Mutating a nanobody against ribosomal protein bL21

The target was large ribosomal subunit protein bL21 from Similichlamydia, or possibly one domain of it.

Target sequence: MDLAYAVARTGGKQYKFEPGHYVDVELLGAESGQTLELCDVLAIRENGGKLVLGSPFIPGAKVVVRVLGSVAGEKLIFFRYKRRKRCRRRLGHRQKYSRIEVLEIVRG

Starting nanobody, numbered sequentially along the chain: QVQLQESGGGLVQAGGSLRLSCAASGNSYYLLLMGWYRQAPGKEREFVAAIDDEGYAGYADSVKGRFTISRDNAKNTVYLQMNSLKPEDTAVYYCASLARFYWGQGTQVTVSS

The predicted pose of the binder on its target:
């Protein structure tokens, strides 16, 4: 039976991973094109509606992903008084995320 | 950061019912999978039930058919309806996010025979 999605933890957050879709997660520090396995799988939902749960993780379960690249989030703009260098640049800081494509969910 | 507040515990006769509530606050990335665990004296904490954000639920075999987990996403509240209670259901019940990532303080359920 095909698996609908997995709920897994990475970067301290839970994400829902559906095969064939991408997810933007906390930056993984991996290169574009790299394949990774996310092993902290909390739950897997089967297409028949069954939710398989771990204690807290499902032993041997993985979400296999491919890193598509880094993606900048919404630009965070701040202006600090001590930065009066007259260059007129705006110091934007964008939160960065890893965009990962979900290749497969392994039951374990 | 997540804050979890359980309520609804108490003393009940065998065969009776209780409804536990867990009010949660925090970022939705921490609240996708919510659940209930319990710990009887001298035993390890054990899984009771969990529910994802779409309402799909899973239960421990020992409570299937007697307990129902539900959630109200608008209120960030998870409920555990416990029917046909048995003395062996006596425990401190904990609301949890990520199965053990965040825990509430617990609420005591005591089932007298």
């Amino acid at each position: 039976m095909d698996l609908a999605y997995a709920v897994a933890r990475t970067g301290g957050k839970q994400y829902k991973f559906e095969p064939g879709h991408y997810v933007d997660v906390e930056l993984l520090g991996a290169e574009s094109g790299q394949t990774l396995e996310l092993c902290d799988v909390l739950a897997i939902r089967e297409n028949g509606g069954k939710l398989v749960l771990g204690s807290p993780f499902i032993p041997g379960a993985k979400v296999v992903v491919r890193v598509l690249g880094s993606v900048a989030g919404e630009k965070l703009i701040f202006f600090r008084y001590k930065r009066r260098k007259r260059c007129r640049r705006r110091l934007g800081h964008r939160q960065k995320y890893s965009r990962i494509e979900v290749l497969e969910i392994v039951r374990g | 950061q997540v804050q979890l507040q359980e309520s609804g515990g108490g003393l009940v006769q065998a065969g009776g019912s209780l409804r536990l509530s867990c009010a949660a606050s925090g970022n939705s990335y921490y609240l996708l999978l919510m659940g209930w665990y319990r710990q009887a004296p001298g035993k390890e904490r054990e899984f009771v039930a969990a529910i994802d954000d779409e309402g799909y639920a899973g239960y421990a075999d020992s409570v299937k058919g007697r307990f129902t987990i539900s959630r109200d996403n608008a209120k960030n509240t998870v409920y555990l309806q416990m029917n046909s209670l048995k003395p062996e259901d006596t425990a401190v019940y904990y609301c949890a996010s990520l199965a053990r990532f965040y825990w509430g303080q617990g609420t005591q359920v005591t089932v007298s025979s």

All structures and binding effects described here came from computational prediction rather than measurement.

The first mutant was E54V+L98G+R100I, made in the starting nanobody, which served as the initial parent sequence. In CDR2, E54 lay against target Y5 and formed a salt bridge with target K16. In CDR3, L98 rested on target Q14 and R100 grazed target P56. For this binder, the combination was predicted to be binding-neutral, and it was not kept. V54 and G98 made only slight contact, but I100 settled on target P56, binder Y30 and S97 gained hydrogen bonds to target Q14, and binder F101 reached target F57. The gains and losses may have cancelled.

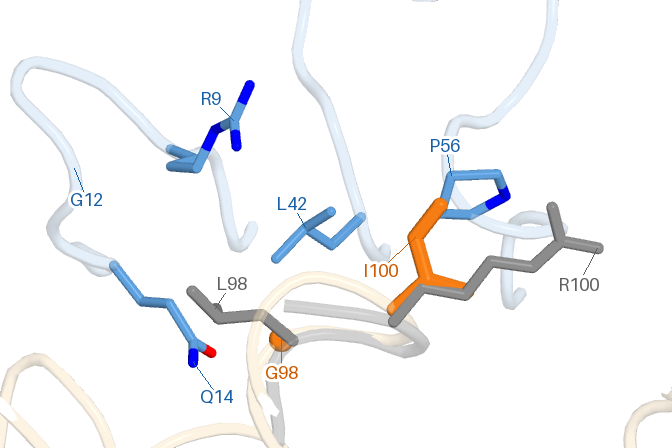
L98G and R100I near target R9, Q14, L42 and P56, with old side chains in gray, new ones in orange and target residues in blue. In every panel, a dashed line is a polar contact in that particular model; the text counts only contacts that most of the models share.

L33W changed a CDR1 leucine that sat against target L42 and L53 and hydrogen-bonded through its backbone to target Q14. The mutant was classified as affinity-reducing in the prediction and was dropped. No reliable bound arrangement emerged, so its contacts could not be read. An indole is probably too bulky for the space beside those two target leucines.

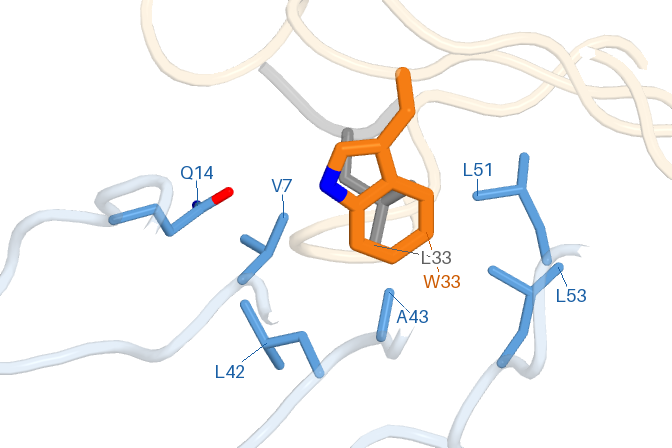
L33W among target V7, Q14, L42, A43 and L53.

D52G removed a CDR2 side chain that hydrogen-bonded to target Y5 and leaned on target L51. Placed in the parent sequence, it shifted predicted binding unfavorably and was set aside. The model could not place this nanobody with confidence. Glycine offers no carboxylate to the tyrosine hydroxyl and may also loosen the loop, and either could account for the loss.

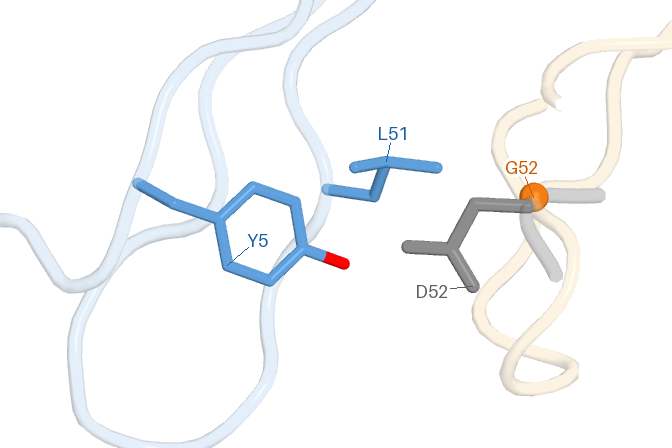
D52G beside target Y5 and L51.

Y29L replaced a CDR1 tyrosine that lay across target K13 and Y15 and made a main-chain hydrogen bond with the main chain of target Q14. The mutation was predicted to be neutral for binding, and the parent sequence stood. Leucine gave up target Y15 but kept both the K13 contact and the hydrogen bond, suggesting that the aromatic ring itself contributed little.

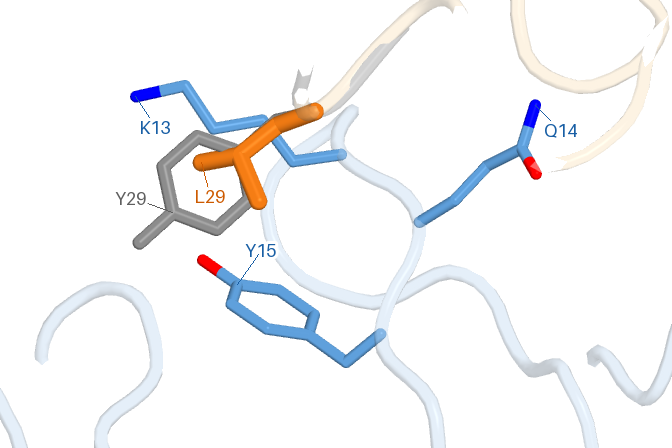
Y29L with target K13, Q14 and Y15.

A50P altered a small CDR2 residue in contact with target L53. Its computed classification was affinity-reducing, and it was discarded. The docking was too uncertain to interpret. Proline lacks an amide hydrogen and restricts the backbone, so it may have distorted the nanobody strand that runs into CDR2.

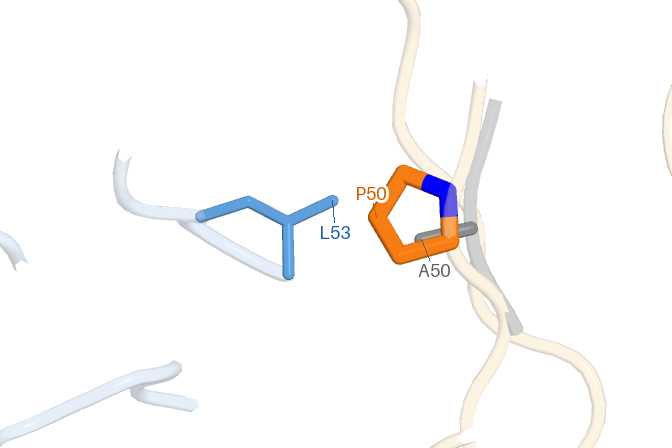
A50P next to target L53.

L33V shortened the CDR1 leucine that contacted target Q14, L42 and L53. In the parent sequence, it left predicted binding about where it was and was not adopted. Valine only brushed target V7 and L53. Binder Y29 lost its main-chain bond to target Q14 and binder Y56 came off target L51, while binder E54 gained a salt bridge to target R45. The interface seemed able to adjust to a smaller aliphatic residue here more readily than to tryptophan.

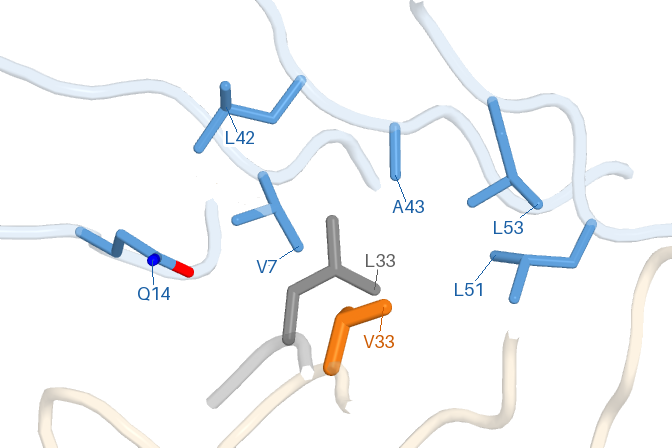
L33V among target V7, Q14, L42 and L53.

D53Q+A57M+L98H changed three binder residues: D53, which paired with target K16, A57, which lightly touched target L51, and L98, which rested on target Q14. Together they were predicted to hinder binding and were not retained. With no trustworthy model of the complex, the loss could not be assigned to the missing charge, the longer residue at 57 or the more polar one at 98.

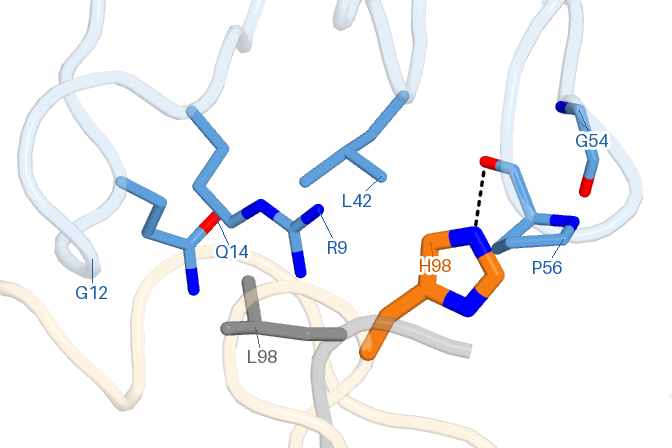
L98H near target R9, Q14, L42 and P56.

Y29N+L33T+D52P replaced the tyrosine over target K13 and Y15, the leucine against target L42 and L53, and the aspartate bonded to target Y5. The predicted class was affinity-reducing, so the parent sequence stayed. Again the binding mode was unresolved. Two hydrophobic side chains had become polar and the carboxylate was gone. The earlier D52G result made position 52 a suspect, though not necessarily the only one.

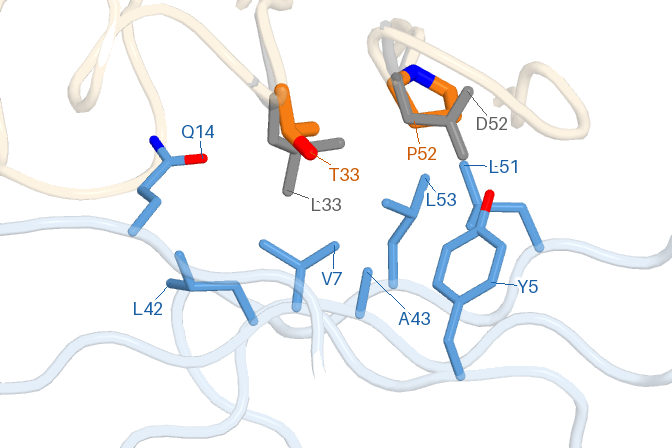
L33T and D52P laid onto the parent's pose, with target Y5, Q14, L42, L51 and L53.

R100T replaced the CDR3 arginine that only grazed target P56. It shifted predicted binding favorably by a large margin, and this mutant became the parent sequence. T100 nestled against target Q14, binder L32 and L98 gained backbone hydrogen bonds to that same glutamine, and binder L33 reached target V7. In exchange, L98 stopped packing against Q14, and binder A99 and F101 left target P56 and R9, respectively. Removing a long cation near target R9 and K13 may have let CDR3 reseat. Isoleucine had also removed the charge without a net benefit, albeit alongside two other mutations, so threonine's small, polar side chain may have mattered too.

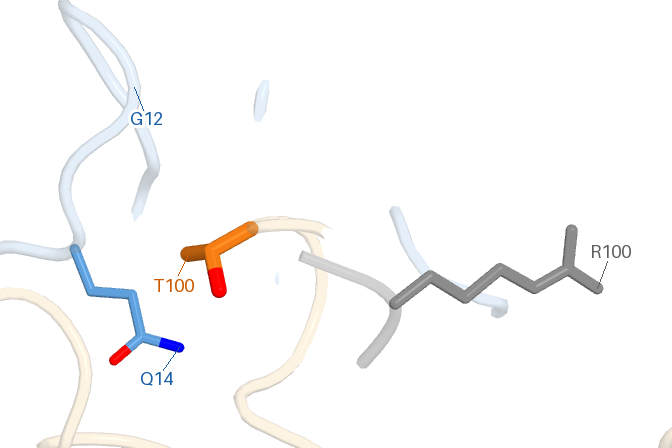
R100T with target G12 and Q14, the earlier binder laid onto the mutant's pose.

L32I+A57V+G58N came next. Binder L32 contacted target V7, Q14, Y15 and K16, with its backbone bonded to Q14, while A57 skimmed target L51 and G58 skimmed target L51 and L53. For this binder, the set was computed to be binding-neutral and was not carried forward. N58 hydrogen-bonded to the backbone of target L51 and, along with binder L98, lay against target L53. V57 remained peripheral, I32 lost target K16, and binder L33 lost target V7. Those CDR1 losses may have offset the new bond.

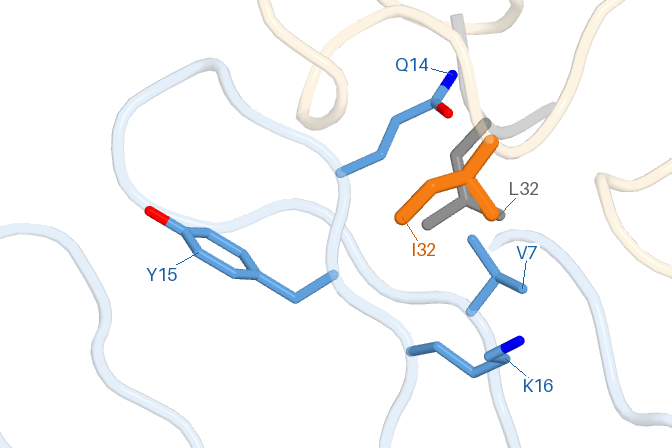
L32I with target V7, Q14, Y15 and K16.

In S28T+G58N+L98V, binder S28 had no persistent target contact, G58 was close to target L51 and L53, and L98 bonded through its backbone to target Q14. The mutant was predicted to be affinity-enhancing and became the parent sequence. N58 again bonded to the main chain of target L51 and contacted L53. V98 kept the bond to target Q14, binder A99 regained target P56, binder L33 lost target V7, and T28 stayed out of the interface. An amide suits an exposed strand backbone, but N58 had also appeared in a neutral mutant, so the gain could not be credited to it alone.

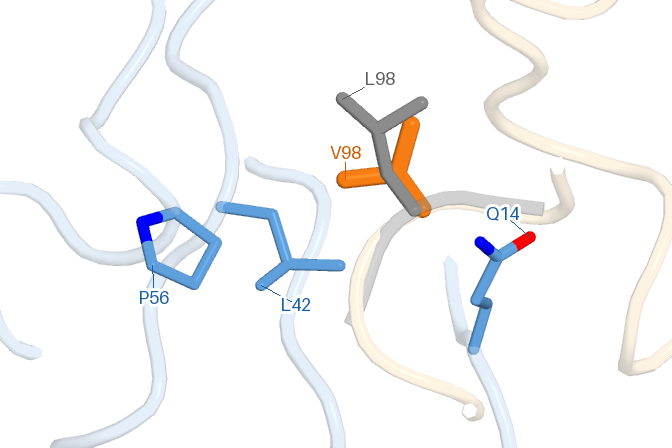
L98V near target Q14, L42 and P56.

D53Y+A57V+F101G altered the aspartate paired with target K16 and two binder residues that made only glancing contact, A57 with target L51 and F101 with target R9. In the parent sequence, the three shifted predicted binding favorably, and all were carried forward. Neither Y53 nor G101 engaged the target consistently, and V57 still just skimmed target L51. Elsewhere, binder L33 gained target A43 and binder D52 packed against target L51. The benefit may have been indirect, through better seating of neighboring residues. The salt bridge from position 53 was dispensable in this setting.

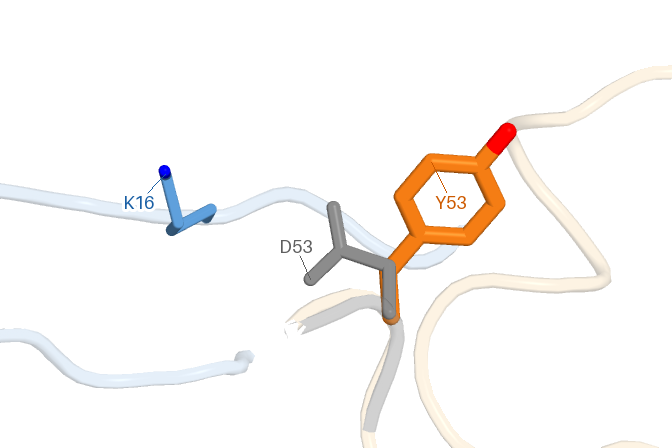
D53Y beside target K16.

L32W enlarged the CDR1 leucine that lay on target Q14 and Y15 and bonded to Q14 through its backbone. It was predicted to hinder binding severely and was rejected. W32 contacted target Q14 and K16 but lost Y15 and the hydrogen bond. Binder L33 came off target A43, and binder E54 left target Y5 while gaining a salt bridge to R45. The large ring probably pushed CDR1 out of position along the target strand.

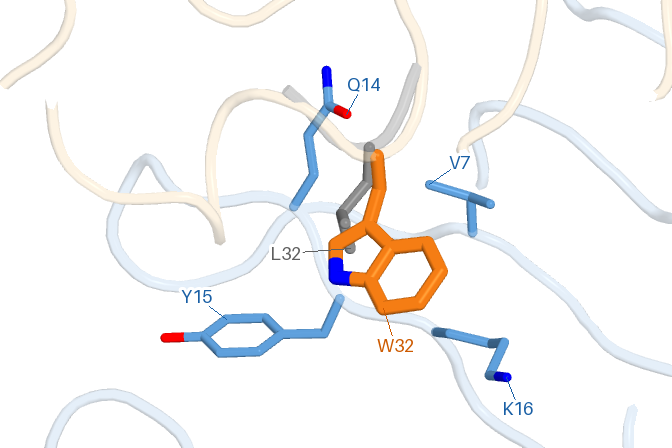
L32W with target V7, Q14, Y15 and K16.

L32I+N58A+V98L changed that same leucine, the asparagine bonded to the backbone of target L51, and the valine whose backbone bonded to target Q14. It was classed as strongly affinity-reducing in the prediction and was not kept. I32 and L98 both preserved their bonds to target Q14, and I32 added target V7. A58 still touched target L53 but could not make the bond to L51, and binder L33 and A99 lost target A43 and P56, respectively. The missing amide was a plausible cause, although the return to leucine at 98 also coincided with the loss of P56.

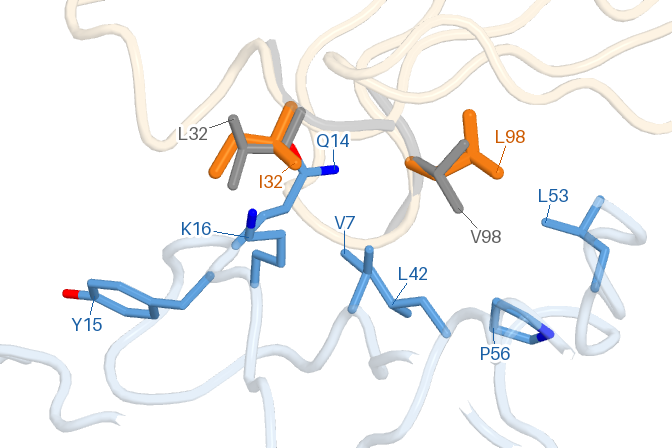
L32I and V98L with target V7, Q14, Y15, L42 and P56.

L32I+V57A+V98A again changed the leucine on target Q14 and Y15, and trimmed two binder valines, one skimming target L51 and the other bonded through its backbone to target Q14. In the parent sequence, this moved predicted binding unfavorably, and it was dropped. Both backbone bonds to Q14 survived, and A57 stayed marginal. I32 traded target Y15 for V7, and binder L33 lost target A43. Slightly poorer packing might explain the decline, but no single mutation could be blamed.

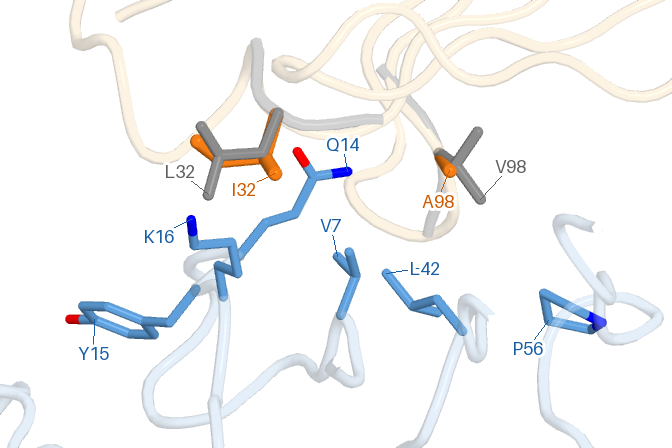
L32I and V98A with target V7, Q14, Y15, L42 and P56.

V57L added one carbon to the CDR2 residue at the fringe of target L51. For this binder, it was predicted to hinder binding greatly, and valine was retained. L57 was just as peripheral, and the only other change was that binder L33 lost target A43. The contacts did not explain so large an effect. A β-branched residue may help hold the local backbone between binder Y56 and N58.

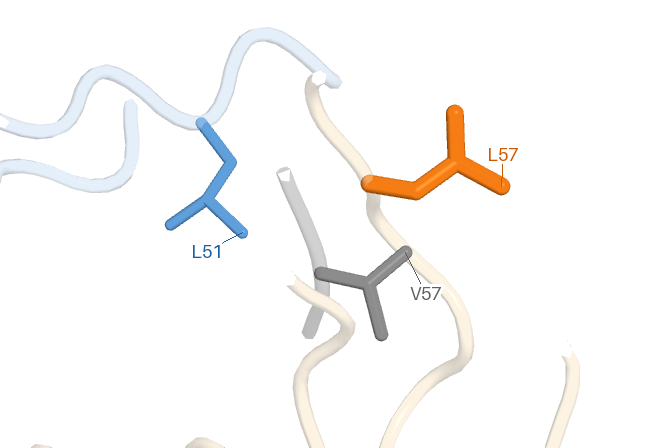
V57L beside target L51.

Y56D replaced a CDR2 tyrosine that spread over target R45, G49 and L51. Its predicted classification was strongly affinity-reducing, and the parent sequence stood. D56 formed a salt bridge with target R45 and a hydrogen bond with target Y5, and it still touched R45 and L51. However, the contact with target G49 disappeared, as did that between binder L33 and target A43. A broad ring probably suited this surface better than a small carboxylate, whose new polar bonds would have to repay the cost of shedding water.

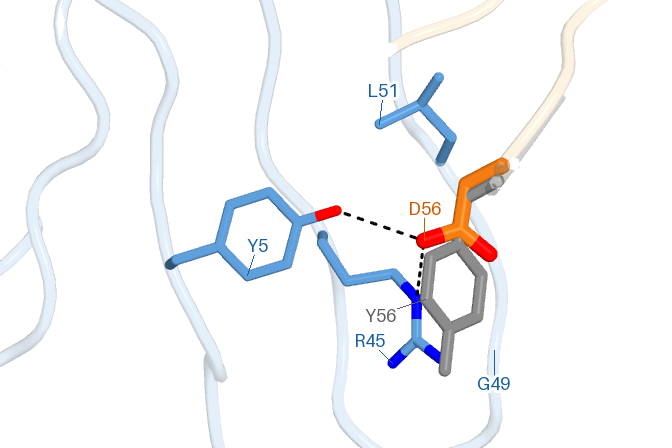
Y56D with target Y5, R45, G49 and L51.

L31F+A50E+A99Y enlarged three binder residues. L31 grazed target Q14, A50 sat against target L53, and A99 fitted against target L42, P56 and F57, with a backbone hydrogen bond to target R9. Together they were predicted to hinder binding severely and were discarded. No dependable complex was obtained. A charge beside target L53 and a large ring in the alanine's place in CDR3 were both plausible causes, but they were not tested separately.

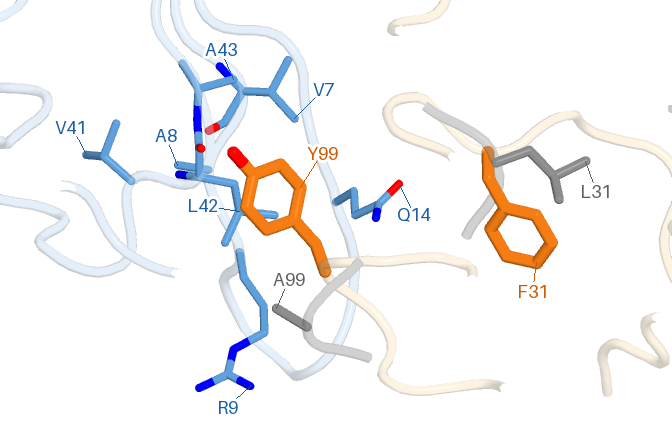
A99Y and L31F laid onto the parent's pose, with target V7, R9, Q14 and L42.

The best design overall carried S28T+D53Y+A57V+G58N+L98V+R100T+F101G. It was predicted to bind far better than the starting nanobody, and its interface was modelled with confidence.

Final sequence: QVQLQESGGGLVQAGGSLRLSCAASGNTYYLLLMGWYRQAPGKEREFVAAIDYEGYVNYADSVKGRFTISRDNAKNTVYLQMNSLKPEDTAVYYCASVATGYWGQGTQVTVSS

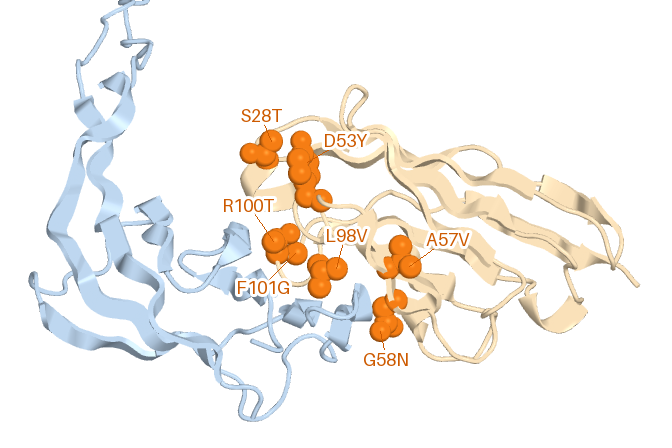
The whole final complex, with the target in pale blue, the binder in pale orange and the side chains that differ from the start as orange spheres.

The predictions favored a binder that gathers backbone hydrogen bonds around target Q14, here from positions 29, 32, 33 and 98. Threonine beside that glutamine was much preferred to arginine at 100. Side chains at 29 and 30 covered target K13, with tyrosine or leucine serving at 29. Positions 32 and 33 favored medium aliphatic residues, leucine in the best design, and tryptophan was best avoided at both.

On the hydrophobic patch formed by target L42, L53, P56 and F57, the best design placed L33, framework F47 and small alanines at 50 and 99. Proline at 50 was disfavored, as was the combination that enlarged both alanines. In CDR2, the predictions favored aspartate at 52 for target Y5, an aromatic ring at 56 over target R45, G49 and L51, and valine rather than leucine at 57. Asparagine at 58, bonded to the backbone of target L51, was also favored, though only tested in combinations. Binder E54 kept a salt bridge to target K16, but charge pairing alone was a poor guide: predicted binding improved in a mutant that gave up the salt bridge at 53, and fell sharply when one was gained at the expense of the ring at 56.